The starting design is an antibody Fv modelled against an XRE family DNA-binding transcriptional regulator from Bacillales.

Target: MVEMDNVLLICNLRELLSRKNISANKLSHDINERRSTINDLINNKQMDKRQIPARLIAKICIYLDVSPSDLFEIGYNIEKMKNITD

Starting design: VH: QVQLQQSGPRLVRPSQTLSLTCAISGDSVSNRPFYWSWIRQSPSRGLEWLGRTRYLSRWKNKYAVSVESRITVNPDTSRNQFTLQLNSVTPEDTALYYCARLLLIPGGQFLIVYWGQGTLVTVSS VL: QSALTQPASVSGSPGQSITISCTGTSSNIGDGDYVHWYQQHPDKAPKVLLYEDSKRASGVSSRFSGSKSGNTASLTISGLQAEDQADYHCQSRDDGNNLVFGGGTKLTVL

Here is the predicted structure of the unmutated complex.
């Protein structure tokens, strides 16, 4: 079992938008969210400490016709991992 | 300490199936959230990612488009290993094959943190 | 053809500095995607050298540094030593978040 302080959520929004041929601008306009909020998810900025509103997740999933499990994966903070290069 | 040990045949005839095994020590193949992958290296194409598998409630696989019709990556928790099967090989599949452990890092990209020793597989008659 | 372009070879003398480039496009490296660097000695598996453009893996000398500007990531080796003679590979991702590699650069230390 890995340490819980090292787990983080990774957002697959970049891949999903590319597959569906939808721009970040169109997504942000159509679900009424700020461009910066959408861009931060696309780029996974600060996911080790980011809090993502549940409504935002729901709006993205409904708009893209995906489940929450398609939108996210579990990643790891490698800077806290022992022996990452051993 | 995690170690990856590869085994499998080094010569395969055209049209047959290439099969390689990667045995894991120091960790479990089902330990989350790690990903397990195959990568190959040839003089003409350099390093080329082939596919990956990961256990989180169930096994999920993803394969490179160039081989997705021919490839299977199979985890085996009882033997703590994972295998590569590549069907219908041609001489263009001749390469040095590596198994690897990946991490999905902050920012959403993969980093290769451990590599097996490599297995040179020649496809010829 | 590789998604990322590296020079096929570079060379330098002991004590000099050399730089290996890794050029992508405005849609990957230019859009902020990270570049990782792997060092591969002859007959050995690659190992991570730098990750996230410039962070050194455990045990990697400060003689190795990384930077990124525009569509190009760069690996710089200062104080070149004989043991630095190896192949160097850059790695990033495609739109599907699949791993993609540069063609590799053979460094010769004269």
């Amino acid at each position: 079992m890995v340490e819980m302080d090292n787990v983080l959520l990774i957002c697959n929004l970049r891949e999903l938008l590319s597959r569906k041929n939808i721009s970040a601008n169109k997504l942000s306009h159509d679900i009424n969210e700020r461009r910066s909020t959408i861009n931060d998810l696309i780029n996974n900025k600060q996911m080790d400490k980011r809090q993502i509103p549940a409504r935002l997740i729901a709006k993205i999933c409904i708009y893209l016709d995906v489940s929450p499990s398609d939108l996210f994966e579990i990643g790891y903070n490698i800077e806290k991992m022992k022996n990452i290069t051993d | 300490q995690v170690q990856l040990q590869q085994s499998g045949p080094r010569l395969v005839r055209p049209s047959q199936t290439l099969s390689l095994t990667c045995a894991i020590s120091g960790d479990s193949v089902s330990n989350r959230p790690f990903y397990w992958s195959w990568i190959r290296q040839s003089p003409s194409r350099g390093l080329e990612w082939l596919g990956r598998t990961r256990y989180l409630s169930r096994w999920k696989n993803k394969y490179a488009v160039s081989v997705e019709s021919r490839i299977t990556v199979n985890p085996d928790t009882s033997r703590n290993q994972f295998t590569l099967q590549l069907n219908s090989v041609t001489p263009e599949d001749t390469a040095l094959y590596y198994c690897a452990r990946l991490l999905l890092i902050p920012g959403g990209q993969f980093l290769i943190v451990y590599w097996g020793q490599g297995t040179l597989v020649t496809v010829s008659s | 053809q590789s998604a990322l372009t590296q020079p096929a070879s570079v060379s330098g003398s002991p004590g000099q500095s050399i730089t290996i480039s890794c050029t992508g496009t405005s849609s990957n490296i230019g859009d902020g995607d990270y570049v990782h660097w792997y060092q591969q000695h002859p007959d050995k598996a690659p190992k991570v050298l730098l990750y996230e453009d410039s962070k050194r893996a455990s045990g990697v000398s400060s003689r190795f540094s990384g930077s990124k500007s525009g569509n190009t990531a760069s690996l710089t080796i200062s104080g070149l030593q004989a043991e630095d003679q190896a192949d160097y590979h850059c790695q990033s991702r495609d739109d599907g978040n699949n791993l993609v590699f540069g063609g590799g650069t053979k460094l010769t230390v004269l």

HC and LC mark the binder's heavy and light chains, each numbered sequentially. All structures and changes in binding are computed predictions, unconfirmed by measurement.

CDR-H3 lies across a largely hydrophobic surface. HC Leu104 rests on target Ile10, Glu73 and Gly75 and pairs its backbone with that of target Tyr76, while HC Val113 meets target Ile84. Salt bridges surround this patch, joining HC Arg54 to target Glu73, HC Lys62 to target Glu15, LC Lys55 to target Glu79, and LC Asp31 and Asp33 to target Arg14.

Each trial modifies the current lead, initially this design. Substitutions carry forward only when predicted affinity increases.

## Trial 1: LC Ser58

Isoleucine in place of LC Ser58, in CDR-L2, leaves predicted affinity about the same. A backbone hydrogen bond to target Thr85 gives way to packing against target Asn83, apparently an even trade.

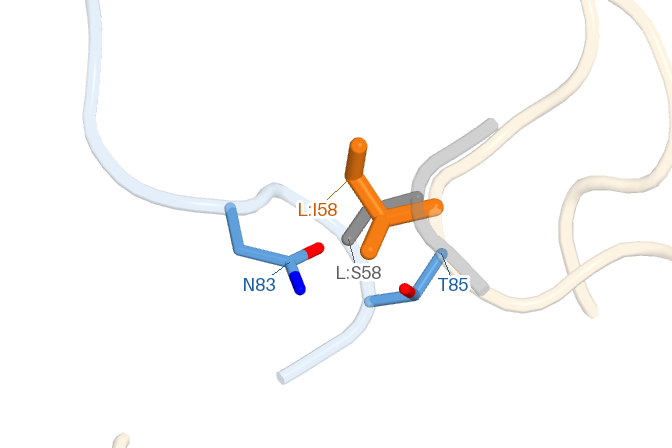
Isoleucine (orange) in place of LC Ser58 (gray), with target Asn83 and Thr85 (blue). These views use one predicted model apiece and draw its polar contacts as dashes; the description keeps to bonds found in a majority of the models.

## Trial 2: HC Leu104

With histidine in place of HC Leu104, the modelled interaction is essentially unchanged. Histidine loses target Gly75 but still meets target Ile10 and Glu73. The backbone bond to target Tyr76 also survives, which may explain why a more polar side chain is tolerated.

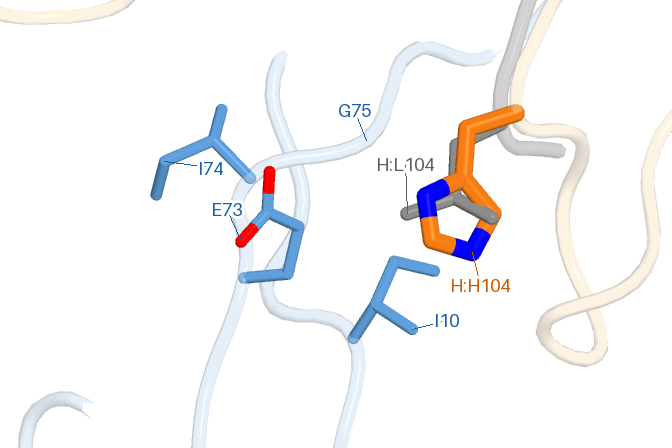
Histidine in place of HC Leu104, with target Ile10, Glu73 and Gly75.

## Trial 3: LC Ala57

Proline in place of LC Ala57, in CDR-L2, makes little difference to predicted affinity. Its contact shifts from target Thr85 to Ile84, and LC Lys55 stops packing against target Glu79. Either small nonpolar residue seems to suit this target loop.

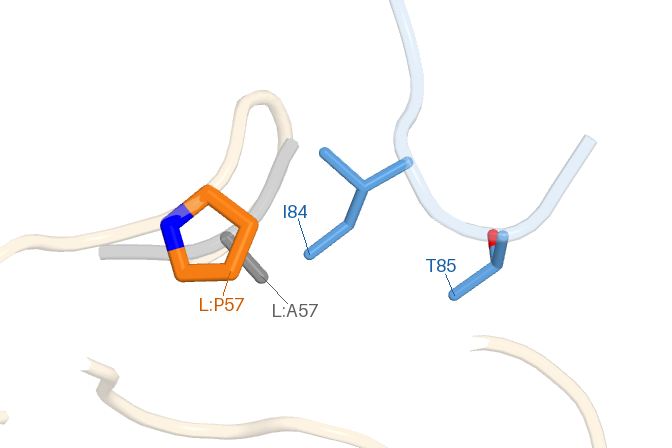
Proline in place of LC Ala57, with target Ile84 and Thr85.

## Trial 4: HC Ile105 and Tyr114

Leucine in place of HC Ile105 and arginine in place of HC Tyr114, both in CDR-H3, together leave predicted affinity level. Leucine preserves the hydrophobic contact with target Ile78. Arginine exchanges tyrosine's packing against target Thr85 and Asp86 for a hydrogen bond to the latter's backbone.

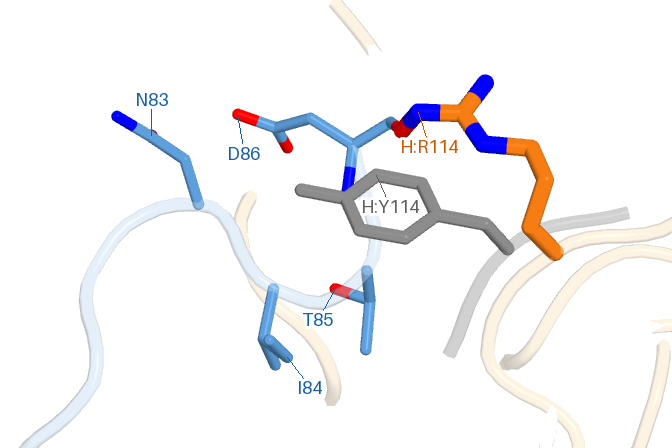
Arginine in place of HC Tyr114, with target Thr85 and Asp86.

## Trial 5: LC Gly96

The modelled interaction holds steady with asparagine in place of LC Gly96, in CDR-L3. Glycine only grazes target Glu15, and asparagine only grazes target Glu15 and Arg19, so the added amide finds no firm partner.

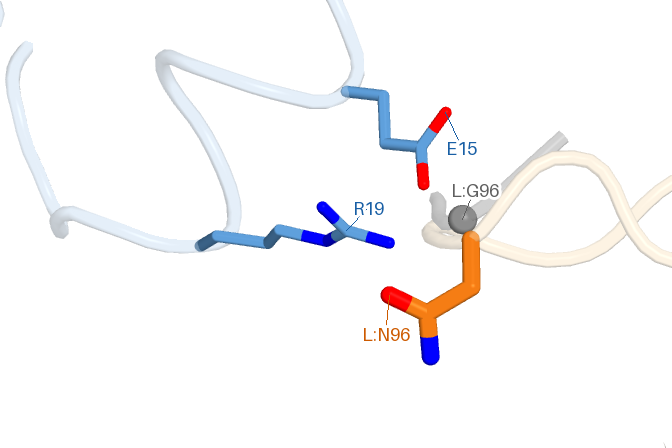
Asparagine in place of LC Gly96, with target Glu15 and Arg19.

## Trial 6: HC Leu56 and Val113

With phenylalanine in place of HC Leu56 and leucine in place of HC Val113, predicted affinity increases, and this variant becomes the current lead. The partners stay the same: target Ile74 for HC Phe56 in CDR-H2, and target Ile84 for HC Leu113 in CDR-H3. Larger hydrophobic side chains may cover these isoleucines more fully, although neither substitution can be credited alone. HC Phe34 also reaches target Ile84, but it does so without benefit in trials 2, 4 and 5.

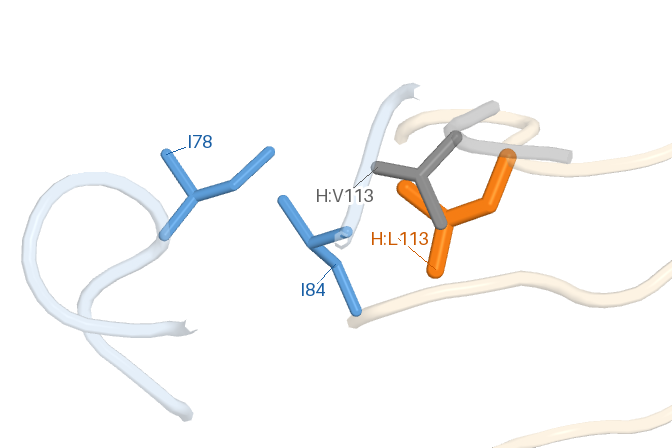
Leucine in place of HC Val113, with target Ile78 and Ile84.

## Trial 7: HC Pro106

Threonine in place of HC Pro106, in CDR-H3, makes the modelled interaction much stronger and is carried forward. Proline's packing against target Leu8 and Asn77 is replaced by a hydrogen bond between the backbones of threonine and target Tyr76. Proline has no amide hydrogen and restricts the main chain, so removing it plausibly lets the loop settle against the target strand. Elsewhere, HC Leu103 gains contact with target Met81, and HC Tyr114 loses a hydrogen bond to the backbone of target Asn83.

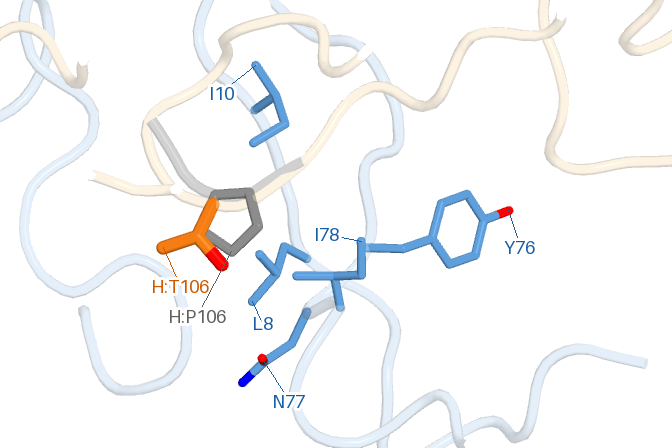
Threonine in place of HC Pro106, with target Leu8, Tyr76 and Asn77.

## Trial 8: LC Ser58

Glutamate in place of LC Ser58 leaves predicted affinity about where it was. The backbone bond to target Thr85 persists, and a hydrogen bond to the backbone of target Asn83 appears. That gain may be offset at target Asp86, where serine's hydrogen bond and packing give way to neighbouring negative charges.

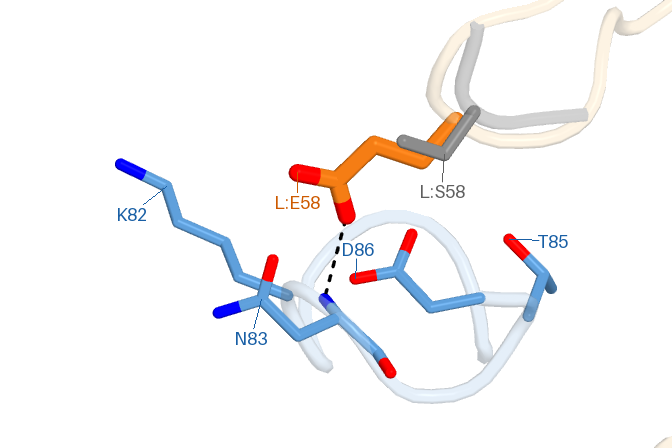
Glutamate in place of LC Ser58, with target Asn83, Thr85 and Asp86.

## Trial 9: LC Ser27

With glutamate in place of LC Ser27, in CDR-L1, the modelled interaction is about as strong as before. Serine's backbone hydrogen bond to target Arg14 is lost, and glutamate merely brushes that arginine. Opposite charges do not guarantee a salt bridge.

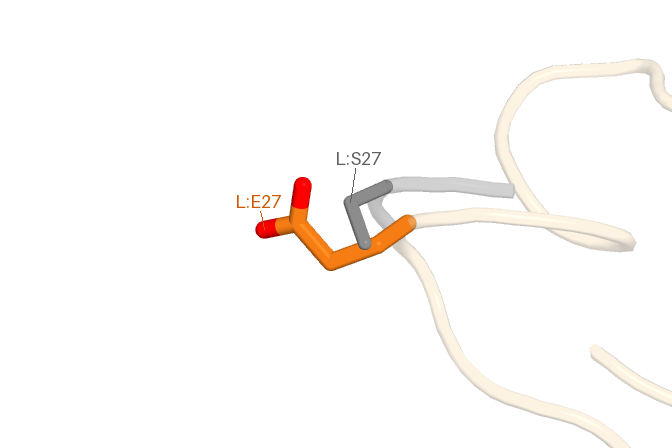
Glutamate in place of LC Ser27.

## Trial 10: LC Arg93 and Asn97

With glycine in place of LC Arg93 and tyrosine in place of LC Asn97, both in CDR-L3, predicted affinity decreases sharply. Glycine removes a positive charge beside target Arg14, but also the packing that arginine supplied there. Whereas asparagine hardly reached target Glu15, tyrosine lies against target Ile10 and Asn12 and hydrogen-bonds to the backbone of target Cys11.

Elsewhere, LC Asp95 gains packing against target Arg14, and LC Glu52 approaches the similarly charged target Glu79. Lost arginine packing or added tyrosine bulk could be responsible; this trial cannot separate them.

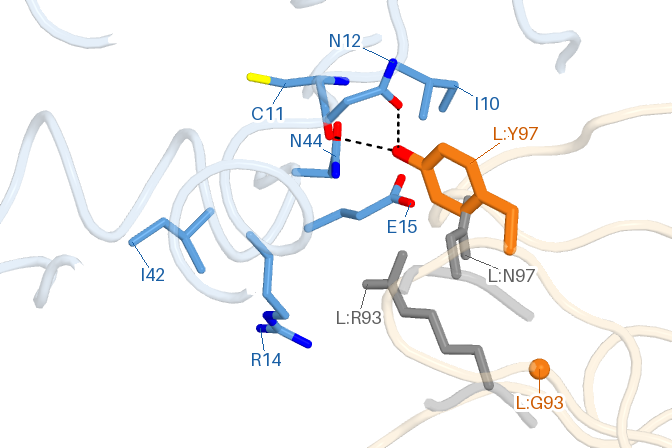
Glycine in place of LC Arg93 and tyrosine in place of LC Asn97, with target Ile10, Cys11, Asn12 and Arg14.

## Trial 11: HC Gly108

Tyrosine in place of HC Gly108, in CDR-H3, makes the modelled interaction much weaker. Glycine sits lightly beside target Ile10 and Asn44, whereas the ring presses against target Ile10, Asn12 and Glu73. LC Asn97 gains hydrogen bonds to target Asn12 and Glu15. However, HC Thr106 loses its backbone bond to target Tyr76, LC Asp95 loses its salt bridge to target Arg14, and LC Glu52 nears target Glu79. Making room for the ring seems to disturb the wider interface.

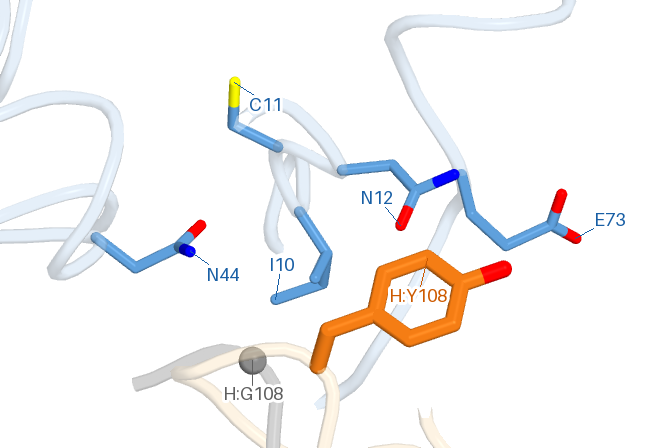
Tyrosine in place of HC Gly108, with target Ile10, Asn12 and Glu73.

## Trial 12: HC Arg32

Asparagine in place of HC Arg32, in CDR-H1, has no clear effect on predicted affinity. Here arginine only skims target Tyr76, so little seems lost when asparagine makes no lasting contact. HC Gln1 gains a hydrogen bond to the backbone of target Asp86, while HC Leu103 leaves target Met81.

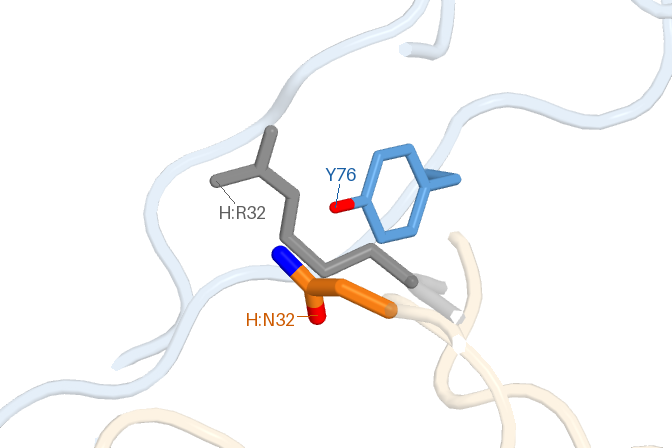
Asparagine in place of HC Arg32, with target Tyr76.

## Trial 13: HC Pro33 and Gly108

Valine in place of HC Pro33, combined with threonine in place of HC Gly108, greatly decreases predicted affinity. In CDR-H1, valine keeps proline's contact with target Tyr76 and swaps target Val2 for Glu3. Threonine adds packing against target Ile10 and Asn12. Despite some new contacts elsewhere, LC Asp33 and Asp95 lose their salt bridges to target Arg14, and LC Glu52 again nears target Glu79. The resemblance to trial 11 implicates the threonine, without proving it responsible.

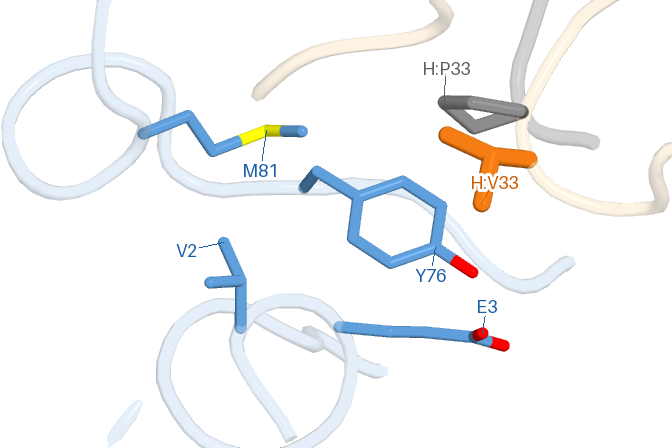
Valine in place of HC Pro33, with target Val2, Glu3 and Tyr76.

## Trial 14: HC Gly107

With alanine in place of HC Gly107, in CDR-H3, the modelled interaction gets far weaker. Both residues only brush target Asn43 and Asn44, and alanine also grazes target Ile10, so direct contacts do not explain the loss. The loop may need a backbone shape that glycine adopts more easily. LC Glu52 once more approaches target Glu79.

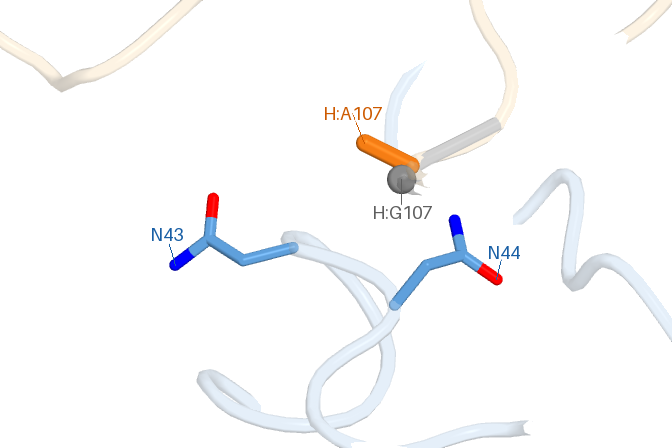
Alanine in place of HC Gly107, with target Asn43 and Asn44.

## Trial 15: HC Pro33

Isoleucine in place of HC Pro33 increases predicted affinity and joins the current lead. Like valine, it trades target Val2 for Glu3 and keeps target Tyr76, which further suggests that threonine caused the loss in trial 13.

Replacing proline may let CDR-H1 sit differently, since HC Arg32 now forms a salt bridge with target Glu3. Hydrogen bonds also appear from HC Arg54 to the backbone of target Ile74 and from LC Tyr51 to target Glu79. HC Leu103 leaves target Met81, and HC Thr106 loses its backbone bond to target Tyr76, so neither contact appears indispensable.

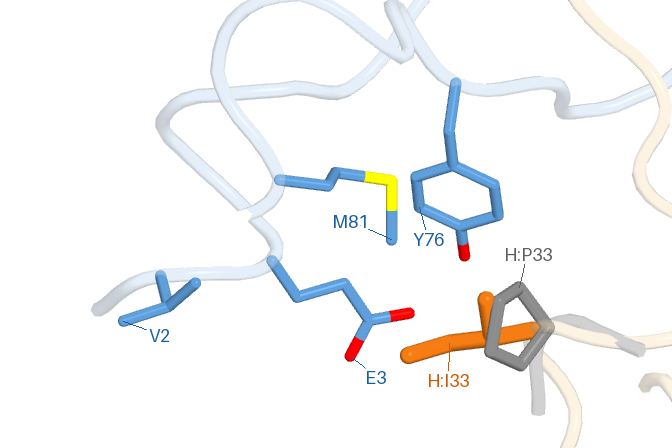
Isoleucine in place of HC Pro33, with target Val2, Glu3 and Tyr76.

## Trial 16: LC Lys55

Tyrosine in place of LC Lys55, in CDR-L2, leaves the modelled interaction much the same. Lysine's packing and salt bridge with target Glu79 dwindle to a faint contact, and LC Tyr51 loses its hydrogen bond there. HC Leu104 also leaves target Glu73. New packing of HC Leu103 against target Ile78 and LC Tyr51 against target Thr85 may compensate.

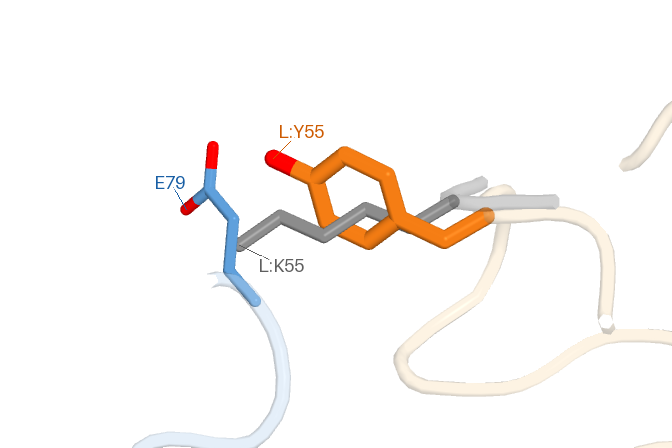
Tyrosine in place of LC Lys55, with target Glu79.

## The final design

The best design is the lead from trial 15, carrying HC Ile33, Phe56, Thr106 and Leu113. Its predicted affinity is far higher than that of the start, and its interface is modelled with confidence.

Final design: VH: QVQLQQSGPRLVRPSQTLSLTCAISGDSVSNRIFYWSWIRQSPSRGLEWLGRTRYFSRWKNKYAVSVESRITVNPDTSRNQFTLQLNSVTPEDTALYYCARLLLITGGQFLILYWGQGTLVTVSS VL: QSALTQPASVSGSPGQSITISCTGTSSNIGDGDYVHWYQQHPDKAPKVLLYEDSKRASGVSSRFSGSKSGNTASLTISGLQAEDQADYHCQSRDDGNNLVFGGGTKLTVL

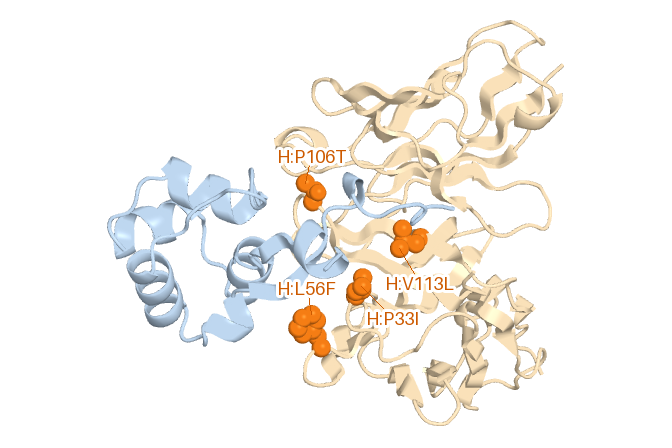
The final complex, with the target pale blue, the binder pale orange and side chains that differ from the start as orange spheres.

## What this target wants

The predictions favor hydrophobic coverage of the target's strands and nearby loop: HC Leu104 on target Ile10, HC Phe56 on target Ile74, HC Ile33 and Leu103 on target Tyr76, and HC Leu113 on target Ile84. They prefer isoleucine to proline at HC 33 and threonine to proline at HC 106. HC 104 accepts leucine or histidine, both of which preserve backbone pairing with target Tyr76.

Around this core, the favored design matches charges. HC Arg32, Arg54 and Lys62 face target Glu3, Glu73 and Glu15 respectively, and LC Asp33 and Asp95 face target Arg14. LC positions 27, 55, 57, 58 and 96 tolerate the substitutions tried, without predicted gain.

The predictions argue for keeping glycine at HC 107 and 108, and against combining glycine at LC 93 with tyrosine at LC 97. Every variant that adds packing against target Ile10 and Asn12 is predicted to bind much more weakly. Each large loss also brings LC Glu52 near target Glu79, an arrangement worth avoiding whether it is a cause or a symptom.